Designing a helical minibinder against an Alcaligenaceae phage protein

A loop tyrosine is the landmark of this site on the target, a phage protein from Alcaligenaceae. Together with nearby leucines and an isoleucine it offers a hydrophobic surface, bordered by charged side chains and a strand with accessible backbone.

Target sequence, possibly one domain of the protein: MFSLQEQTAILAHLNVRTERHGDEPAGGADLKISFTTGNGILSEFHPRLRHGLYKAEEAPNQAEMAVGEALTERIYADLIDRVRLKHDLKGAKVLIGFGLGGSSDIQMDPVDVDGFQAELHEGGSVTLTFRVKCHPTGEQVKKLHEVLGNEITISVTPAIEKQGALGLNLEPEAA

Starting binder, 76 residues: SAELDAQLEALKEEFKRLRQQVPPDDPEMLDVQNEFLMFLIDMMEADDEQAKKLIAEMREVLAEMREVVAERKAQQ

Structure prediction before any mutation:
């Protein structure tokens, strides 16, 4: 199951809508989050995805074999360079940090997280992009706008809810 | 088998040709691509009987891709 704990990422895009509900304006917002990491993260979306897209380099040296599995070569480099992951996290909790400590952090609960895409790179890394659909306060929007295009720290905690990925039906396992 | 391997390579070549005709980030095409990818992954562990079934399913995915391509061309 996908989750993040204090992951350094880029706030790549901020799309803000101003809505009116009663006496106070309330905004909806879509945040686009992006970060590059090892291809091991693919296993959080589907157990066969990492080994289906990456393999060990042919004739690896002895040190690489002793350290563990290094899946650095793309299997379908000429066919597939990007995958859409149909994971949909309803009612997740998102915490955004700015490097200043807890009181400056933005906590949003519940939010919906979707739009997962992974761009596959030679050498074994992937760039994961996803969308946070939330309702930030005006103060929170101001802080997010100030860091647009810059690094943030993000934590994503899923609710135990129904999940989808790659057109596969991945439901939470019954206890 | 060599015959099933040749059929799979032909499917991969058609997939690549069709994929090039739609922008890389097109969401409908990426969804169809995901179906093709999952069959490719299943093929890695398939015996000959399973491979024949998977190849038939992959041909149906390619037919769906042709429809996406045709729809995008009609919009031009």
């Amino acid at each position: 199951m996908f989750s993040l704990q204090e992951q350094t990422a880029i706030l790549a895009h901020l799309n803000v809508r101003t809505e009116r509900h009663g006496d106070e304006p309330a905004g909806g917002a879509d945040l686009k989050i992006s970060f590059t990491t090892g291809n091991g993260i693919l296993s959080e979306f589907h157990p066969r995805l990492r080994h289906g897209l990456y393999k060990a380099e042919e004739a690896p040296n002895q040190a690489e074999m002793a350290v563990g599995e290094a899946l650095t070569e793309r299997i379908y480099a000429d066919l597939i360079d990007r995958v859409r992951l149909k994971h949909d996290l309803k009612g997740a909790k998102v915490l955004i940090g700015f490097g200043l400590g807890g009181s400056s952090d933005i906590q949003m609960d519940p939010v919906d997280v979707d739009g997962f895409q992974a761009e596959l790179h030679e050498g074994g890394s992937v760039t994961l992009t996803f969308r946070v659909k939330c309702h930030p306060t005006g103060e929170q929007v101001k802080k997010l706008h100030e860091v647009l295009g810059n690094e943030i720290t993000i934590s994503v905690t899923p609710a135990i809810e129904k999940q989808g990925a790659l057109g596969l039906n991945l439901e939470p396992e019954a206890a | 088998s060599a015959e099933l391997d040749a059929q799979l390579e032909a499917l991969k070549e058609e997939f690549k040709r069709l994929r090039q005709q739609v922008p890389p980030d097109d969401p409908e095409m990426l969804d169809v691509q995901n179906e093709f990818l999952m069959f490719l992954i299943d093929m890695m562990e398939a015996d000959d009987e399973q491979a024949k079934k998977l190849i038939a399913e992959m041909r149906e995915v390619l037919a769906e891709m042709r429809e996406v391509v045709a729809e995008r061309k009609a919009q031009q």

Every structure here is predicted, and every effect reflects a computed rating of the interface rather than a measurement.

At the start, the binder's first helix lies against target Asp78, Leu79 and Ile80. Its second helix runs from the target's Arg82 and Arg84, past that tyrosine, Tyr76, to the helix bearing Arg48. Each trial is compared with the parent sequence, meaning the best design so far.

1. Phe39→Leu shrinks a residue on binder helix 2 that has no lasting contact with the target. The variant scores above the parent sequence, and the substitution is carried forward. Leu39 makes no lasting contact either, so the contacts do not explain the gain.

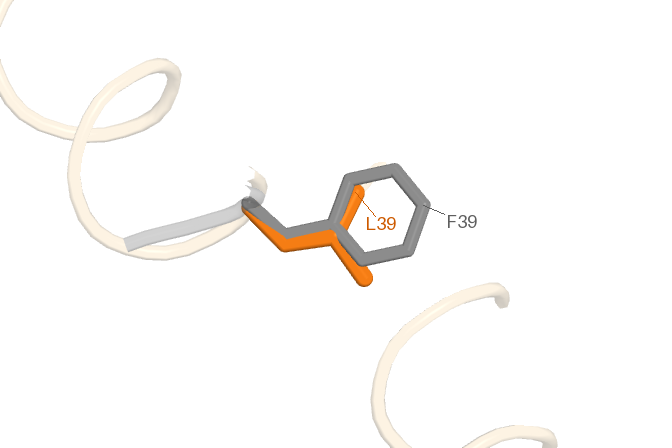
Phe39→Leu, with the old side chain gray and the new one orange; target residues, blue in these close-ups, are too distant to appear here. The close-ups each come from a single predicted structure, whose polar contacts are dashed; the text goes by what most predictions agree on, which may be fewer bonds.

2. Lys12→Trp puts a bulky aromatic group on binder helix 1, where the lysine rests against target Leu79. This is predicted to diminish binding sharply, and Lys12 stays. The binder can no longer be placed reliably on the target, so there are no new contacts to read. A rigid indole may not fit where a flexible lysine does.

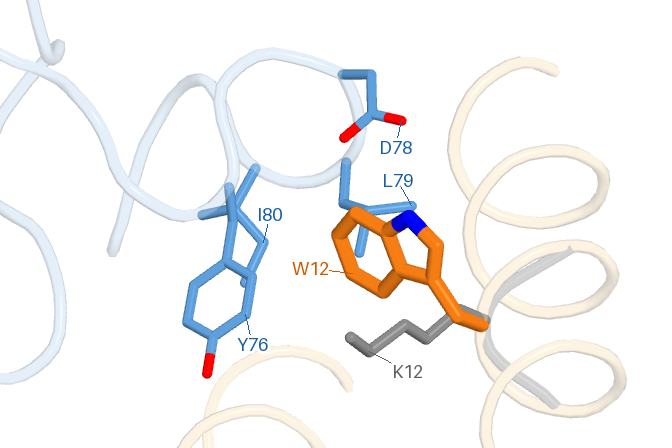
Lys12→Trp, overlaid on the earlier design's pose, with target Tyr76, Asp78, Leu79 and Ile80.

3. Ile41→Phe enlarges a binder helix 2 residue that, in the parent sequence, sits against target Gly52. The substitution is predicted to boost binding and is kept. Phe41 still meets Gly52 and also reaches target Arg48, Leu49, Leu53 and Tyr76. Elsewhere, binder Met38 picks up target His46, while binder Leu37 lets go of target Ile80. Glycine has no side chain, so it probably leaves a hollow in the target helix that the ring fills better than isoleucine.

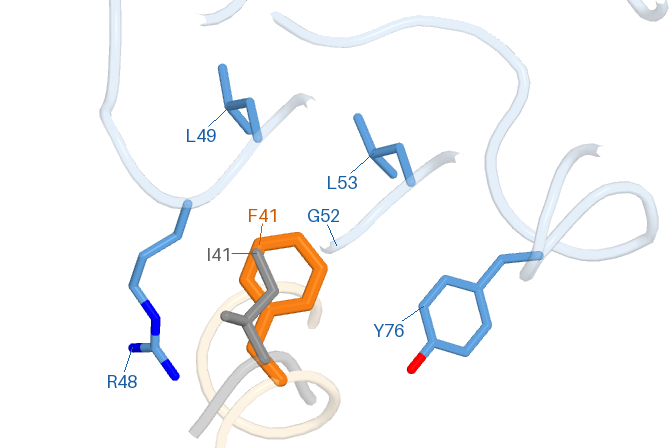
Ile41→Phe with target Arg48, Leu49, Gly52, Leu53 and Tyr76.

4. Lys52→Arg exchanges one positive residue for another on binder helix 3, where the lysine has no stable target partner. The result is about level with the parent sequence, which is retained. Arg52 finds no partner either, although binder Lys16 settles against target Asp78. A conservative swap away from the interface likely has little to act on.

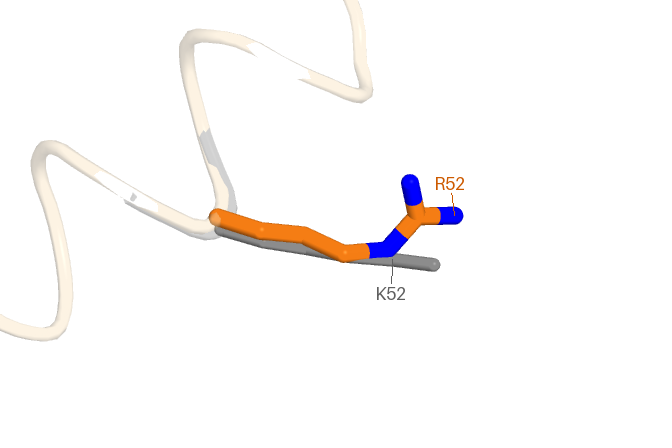
Lys52→Arg, with no target residue near enough to draw.

5. Phe15→Ala removes a ring on binder helix 1 that lies against target Leu79 and Ile80. Predicted binding hardly moves, and Phe15 stays. Ala15 only grazes Leu79 and binder Phe41 loses target Tyr76, but binder Arg19 gains a salt bridge to target Asp81. The new ion pair may offset the lost packing, or the ring at 15 may contribute less than its contacts suggest.

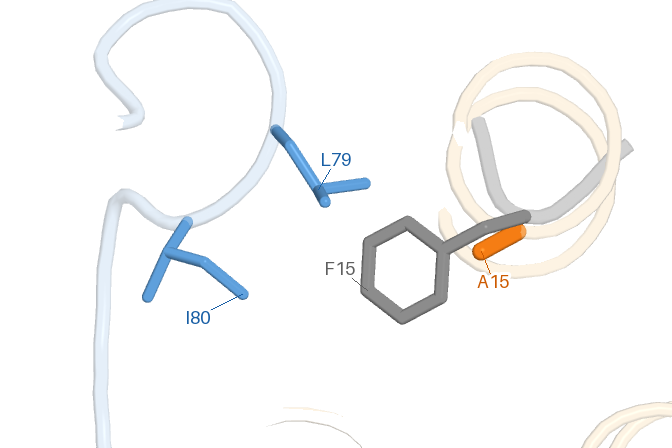
Phe15→Ala beside target Leu79 and Ile80.

6. Lys12→Phe replaces the binder lysine that leans on target Leu79 with an uncharged ring. It scores far below the parent sequence and is dropped. No dependable bound arrangement emerges, just as with tryptophan. Together these results suggest that the position needs lysine's flexibility or charge, even though its target neighbour is hydrophobic.

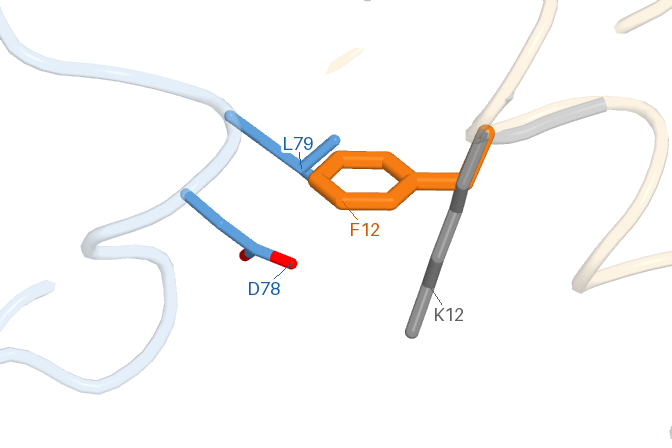
Lys12→Phe, superimposed on the earlier design's pose, with target Asp78 and Leu79.

7. Asp31→Gln neutralizes a binder helix 2 residue that lies against target Arg84 and forms salt bridges with it and target Lys86. The change is predicted to diminish binding, so Asp31 remains. Gln31 merely brushes Arg84, and binder Pro27 loses its contact with that arginine. The likely cost is the missing charge, since an amide can hydrogen bond but cannot form an ion pair.

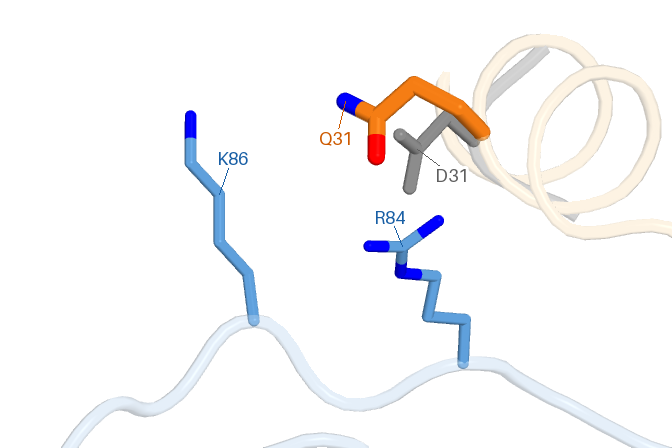
Asp31→Gln with target Arg84 and Lys86.

8. Asp25→Pro alters the loop between the binder's first two helices, where the aspartate touches target Arg82 and makes a backbone hydrogen bond to target Gln117. The variant scores well below the parent sequence, a large loss, and is discarded. Pro25 only skims Gln117. Binder Pro27 and Leu30 lose target Arg84 and Gln117 respectively, though binder Leu37 regains target Ile80. Proline lacks a backbone NH and restricts the chain's angles, either of which could disrupt this loop's fit.

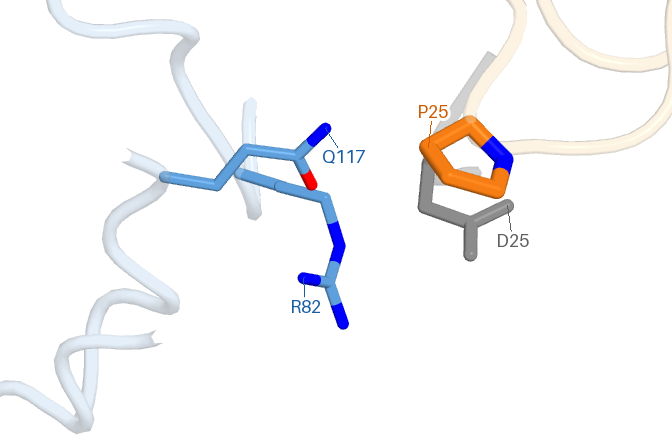
Asp25→Pro near target Arg82 and Gln117.

9. Pro24→Tyr changes the adjacent binder loop residue, which has only a glancing contact with target Arg82. Binding is predicted to diminish greatly, and Pro24 is retained. Tyr24 lies against target Asp81 and Arg82 and hydrogen bonds to the Asp81 backbone, while binder Leu37 regains target Ile80. However, binder Asp25 loses target Arg82 and Gln117, and binder Pro27 loses target Arg84. The proline probably holds a loop shape worth more than the tyrosine's added contacts.

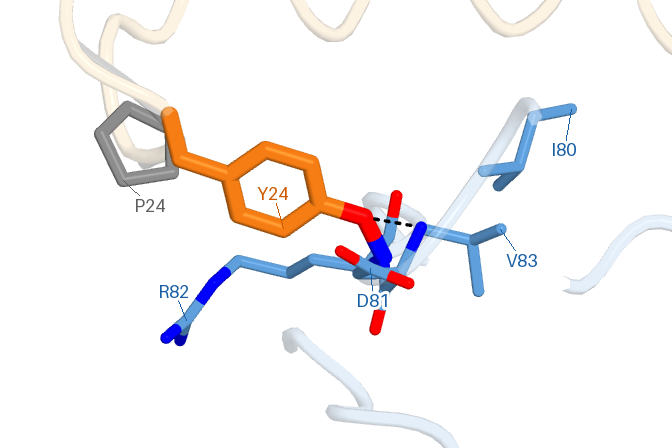
Pro24→Tyr with target Ile80, Asp81, Arg82 and Val83.

10. Lys16→His replaces a binder helix 1 residue that forms a salt bridge with target Asp78 and touches target Leu79. The two designs score about alike, and the parent sequence stands. His16 trades those contacts for a hydrogen bond to the Asp78 backbone. That bond may compensate, or the salt bridge may be worth little, as is common near solvent.

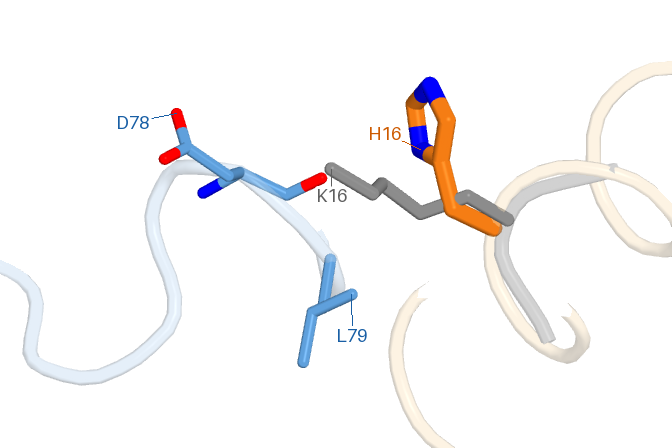
Lys16→His beside target Asp78 and Leu79.

11. Glu60→Ala removes a charge from binder helix 3, at a position with no persistent target contact. Predicted binding is essentially unchanged, and the substitution is not adopted. Ala60 also stays off the target, and alanine's liking for helices probably leaves the fold undisturbed.

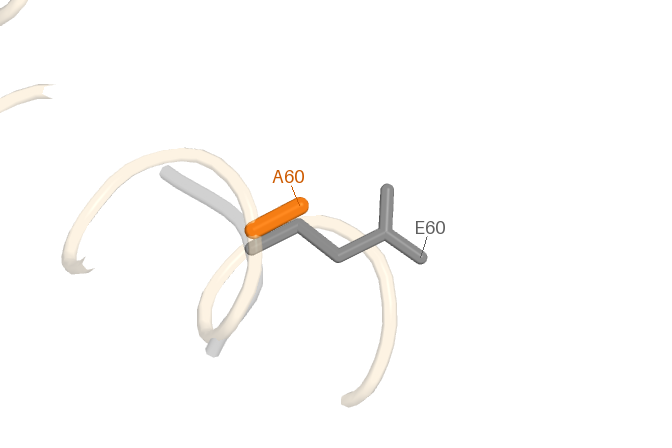
Glu60→Ala, with no target residue within drawing range.

12. Asn34→Asp turns an amide into an acid on binder helix 2, where the asparagine hydrogen bonds to the backbone of target Arg84. This scores far below the parent sequence and is set aside. Asp34 has only a faint contact with target Lys86, and binder Asp25 and Pro27 lose their hold on target Arg82, Gln117 and Arg84. Asparagine probably donates its hydrogen bond to a backbone carbonyl. A charged aspartate cannot do that, however attractive the positive neighbourhood looks.

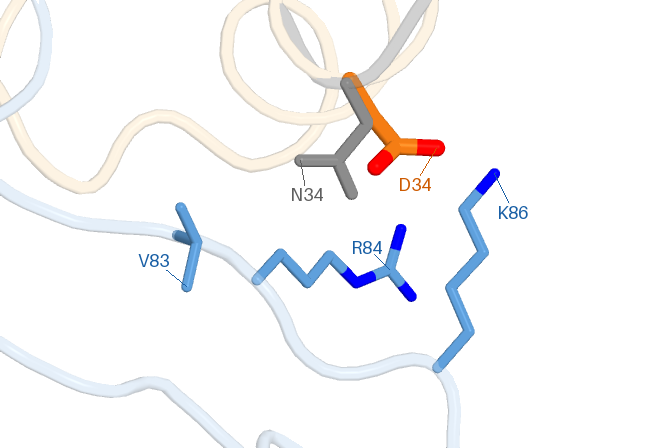
Asn34→Asp with target Val83, Arg84 and Lys86.

13. Asp25→Thr places a neutral, branched side chain at the binder loop position that meets target Arg82 and bonds through its backbone to target Gln117. The outcome is roughly a tie, so Asp25 stays. Thr25 preserves both interactions. Set beside the proline result, this suggests that backbone geometry matters more here than negative charge.

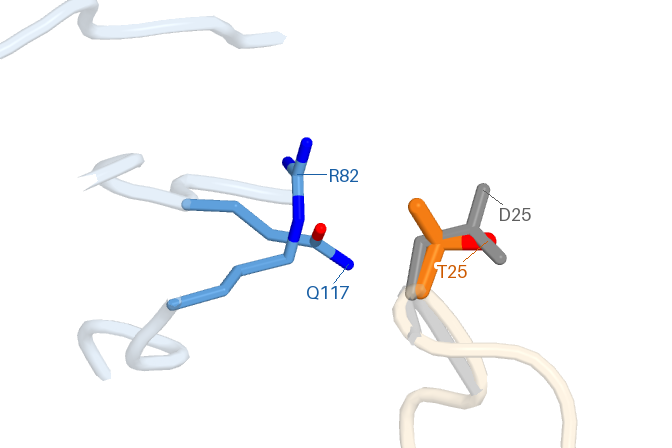
Asp25→Thr near target Arg82 and Gln117.

14. Leu40→Lys introduces a charge on binder helix 2, where the leucine nestles against target Tyr76. The substitution is predicted to diminish binding severely and is not kept. The binder's placement becomes too uncertain to assign contacts. A plausible cause is the cost of stripping water from a charged group at a hydrophobic contact.

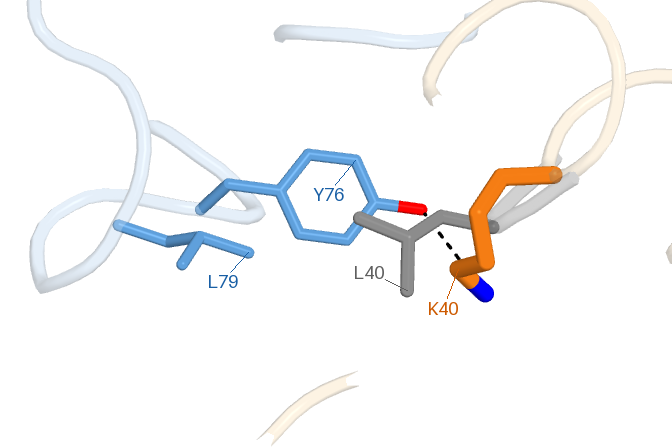
Leu40→Lys with target Tyr76 and Leu79.

15. Phe41→Glu puts an acid in place of the binder ring that contacts target Arg48, Leu49, Gly52, Leu53 and Tyr76. It scores far below the parent sequence, so Phe41 remains. Glu41 scarcely reaches Gly52 and Tyr76. Binder Leu37 and Met38 lose target Leu53 and His46, and the salt bridge from binder Asp42 to target Arg48 disappears. The hollow appears to call for nonpolar bulk despite the arginine beside it.

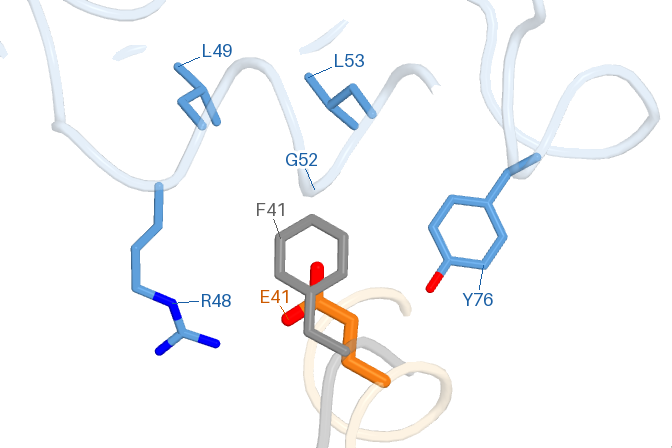
Phe41→Glu with target Arg48, Leu49, Gly52, Leu53 and Tyr76.

The best design overall carries Phe39→Leu and Ile41→Phe. It scores far above the starting binder, and its interface is predicted with confidence.

Final sequence: SAELDAQLEALKEEFKRLRQQVPPDDPEMLDVQNEFLMLLFDMMEADDEQAKKLIAEMREVLAEMREVVAERKAQQ

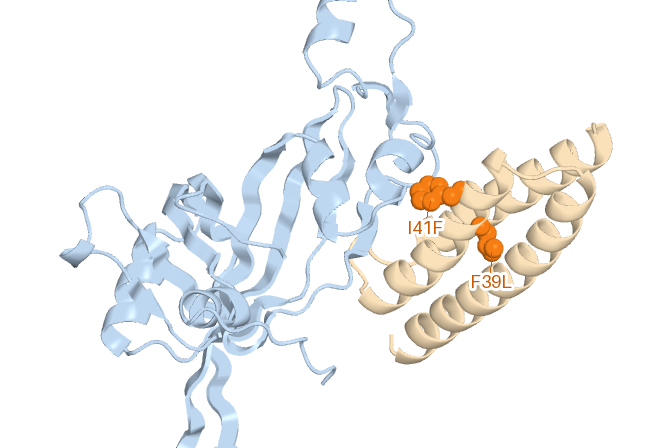
The final complex, with the target pale blue, the binder pale orange and the changed side chains, Leu39 and Phe41, as orange spheres.

For this target, the predictions favor a hydrophobic face on binder helix 2: phenylalanine at 41 over target Gly52, and leucine at 40 against target Tyr76. Binder Leu37 and Met38 extend that face and Asp42 pairs with target Arg48, though these positions are untested. Leucine is also preferred to phenylalanine at binder position 39, for reasons the contacts do not reveal.

At the polar end, the predictions favor binder Asn34 for bonding to the target Arg84 backbone, and an acid at 31 facing target Arg84 and Lys86. The binder loop fares best with proline at 24 and a residue such as aspartate or threonine at 25 that preserves the backbone bond to target Gln117. Binder positions 15, 16, 52 and 60 each tolerate the substitution tried. The binder changes the predictions disfavor are aromatic rings at 12, lysine at 40, an acid at 34 or 41, loss of the charge at 31, and removing the proline at 24 or adding one at 25.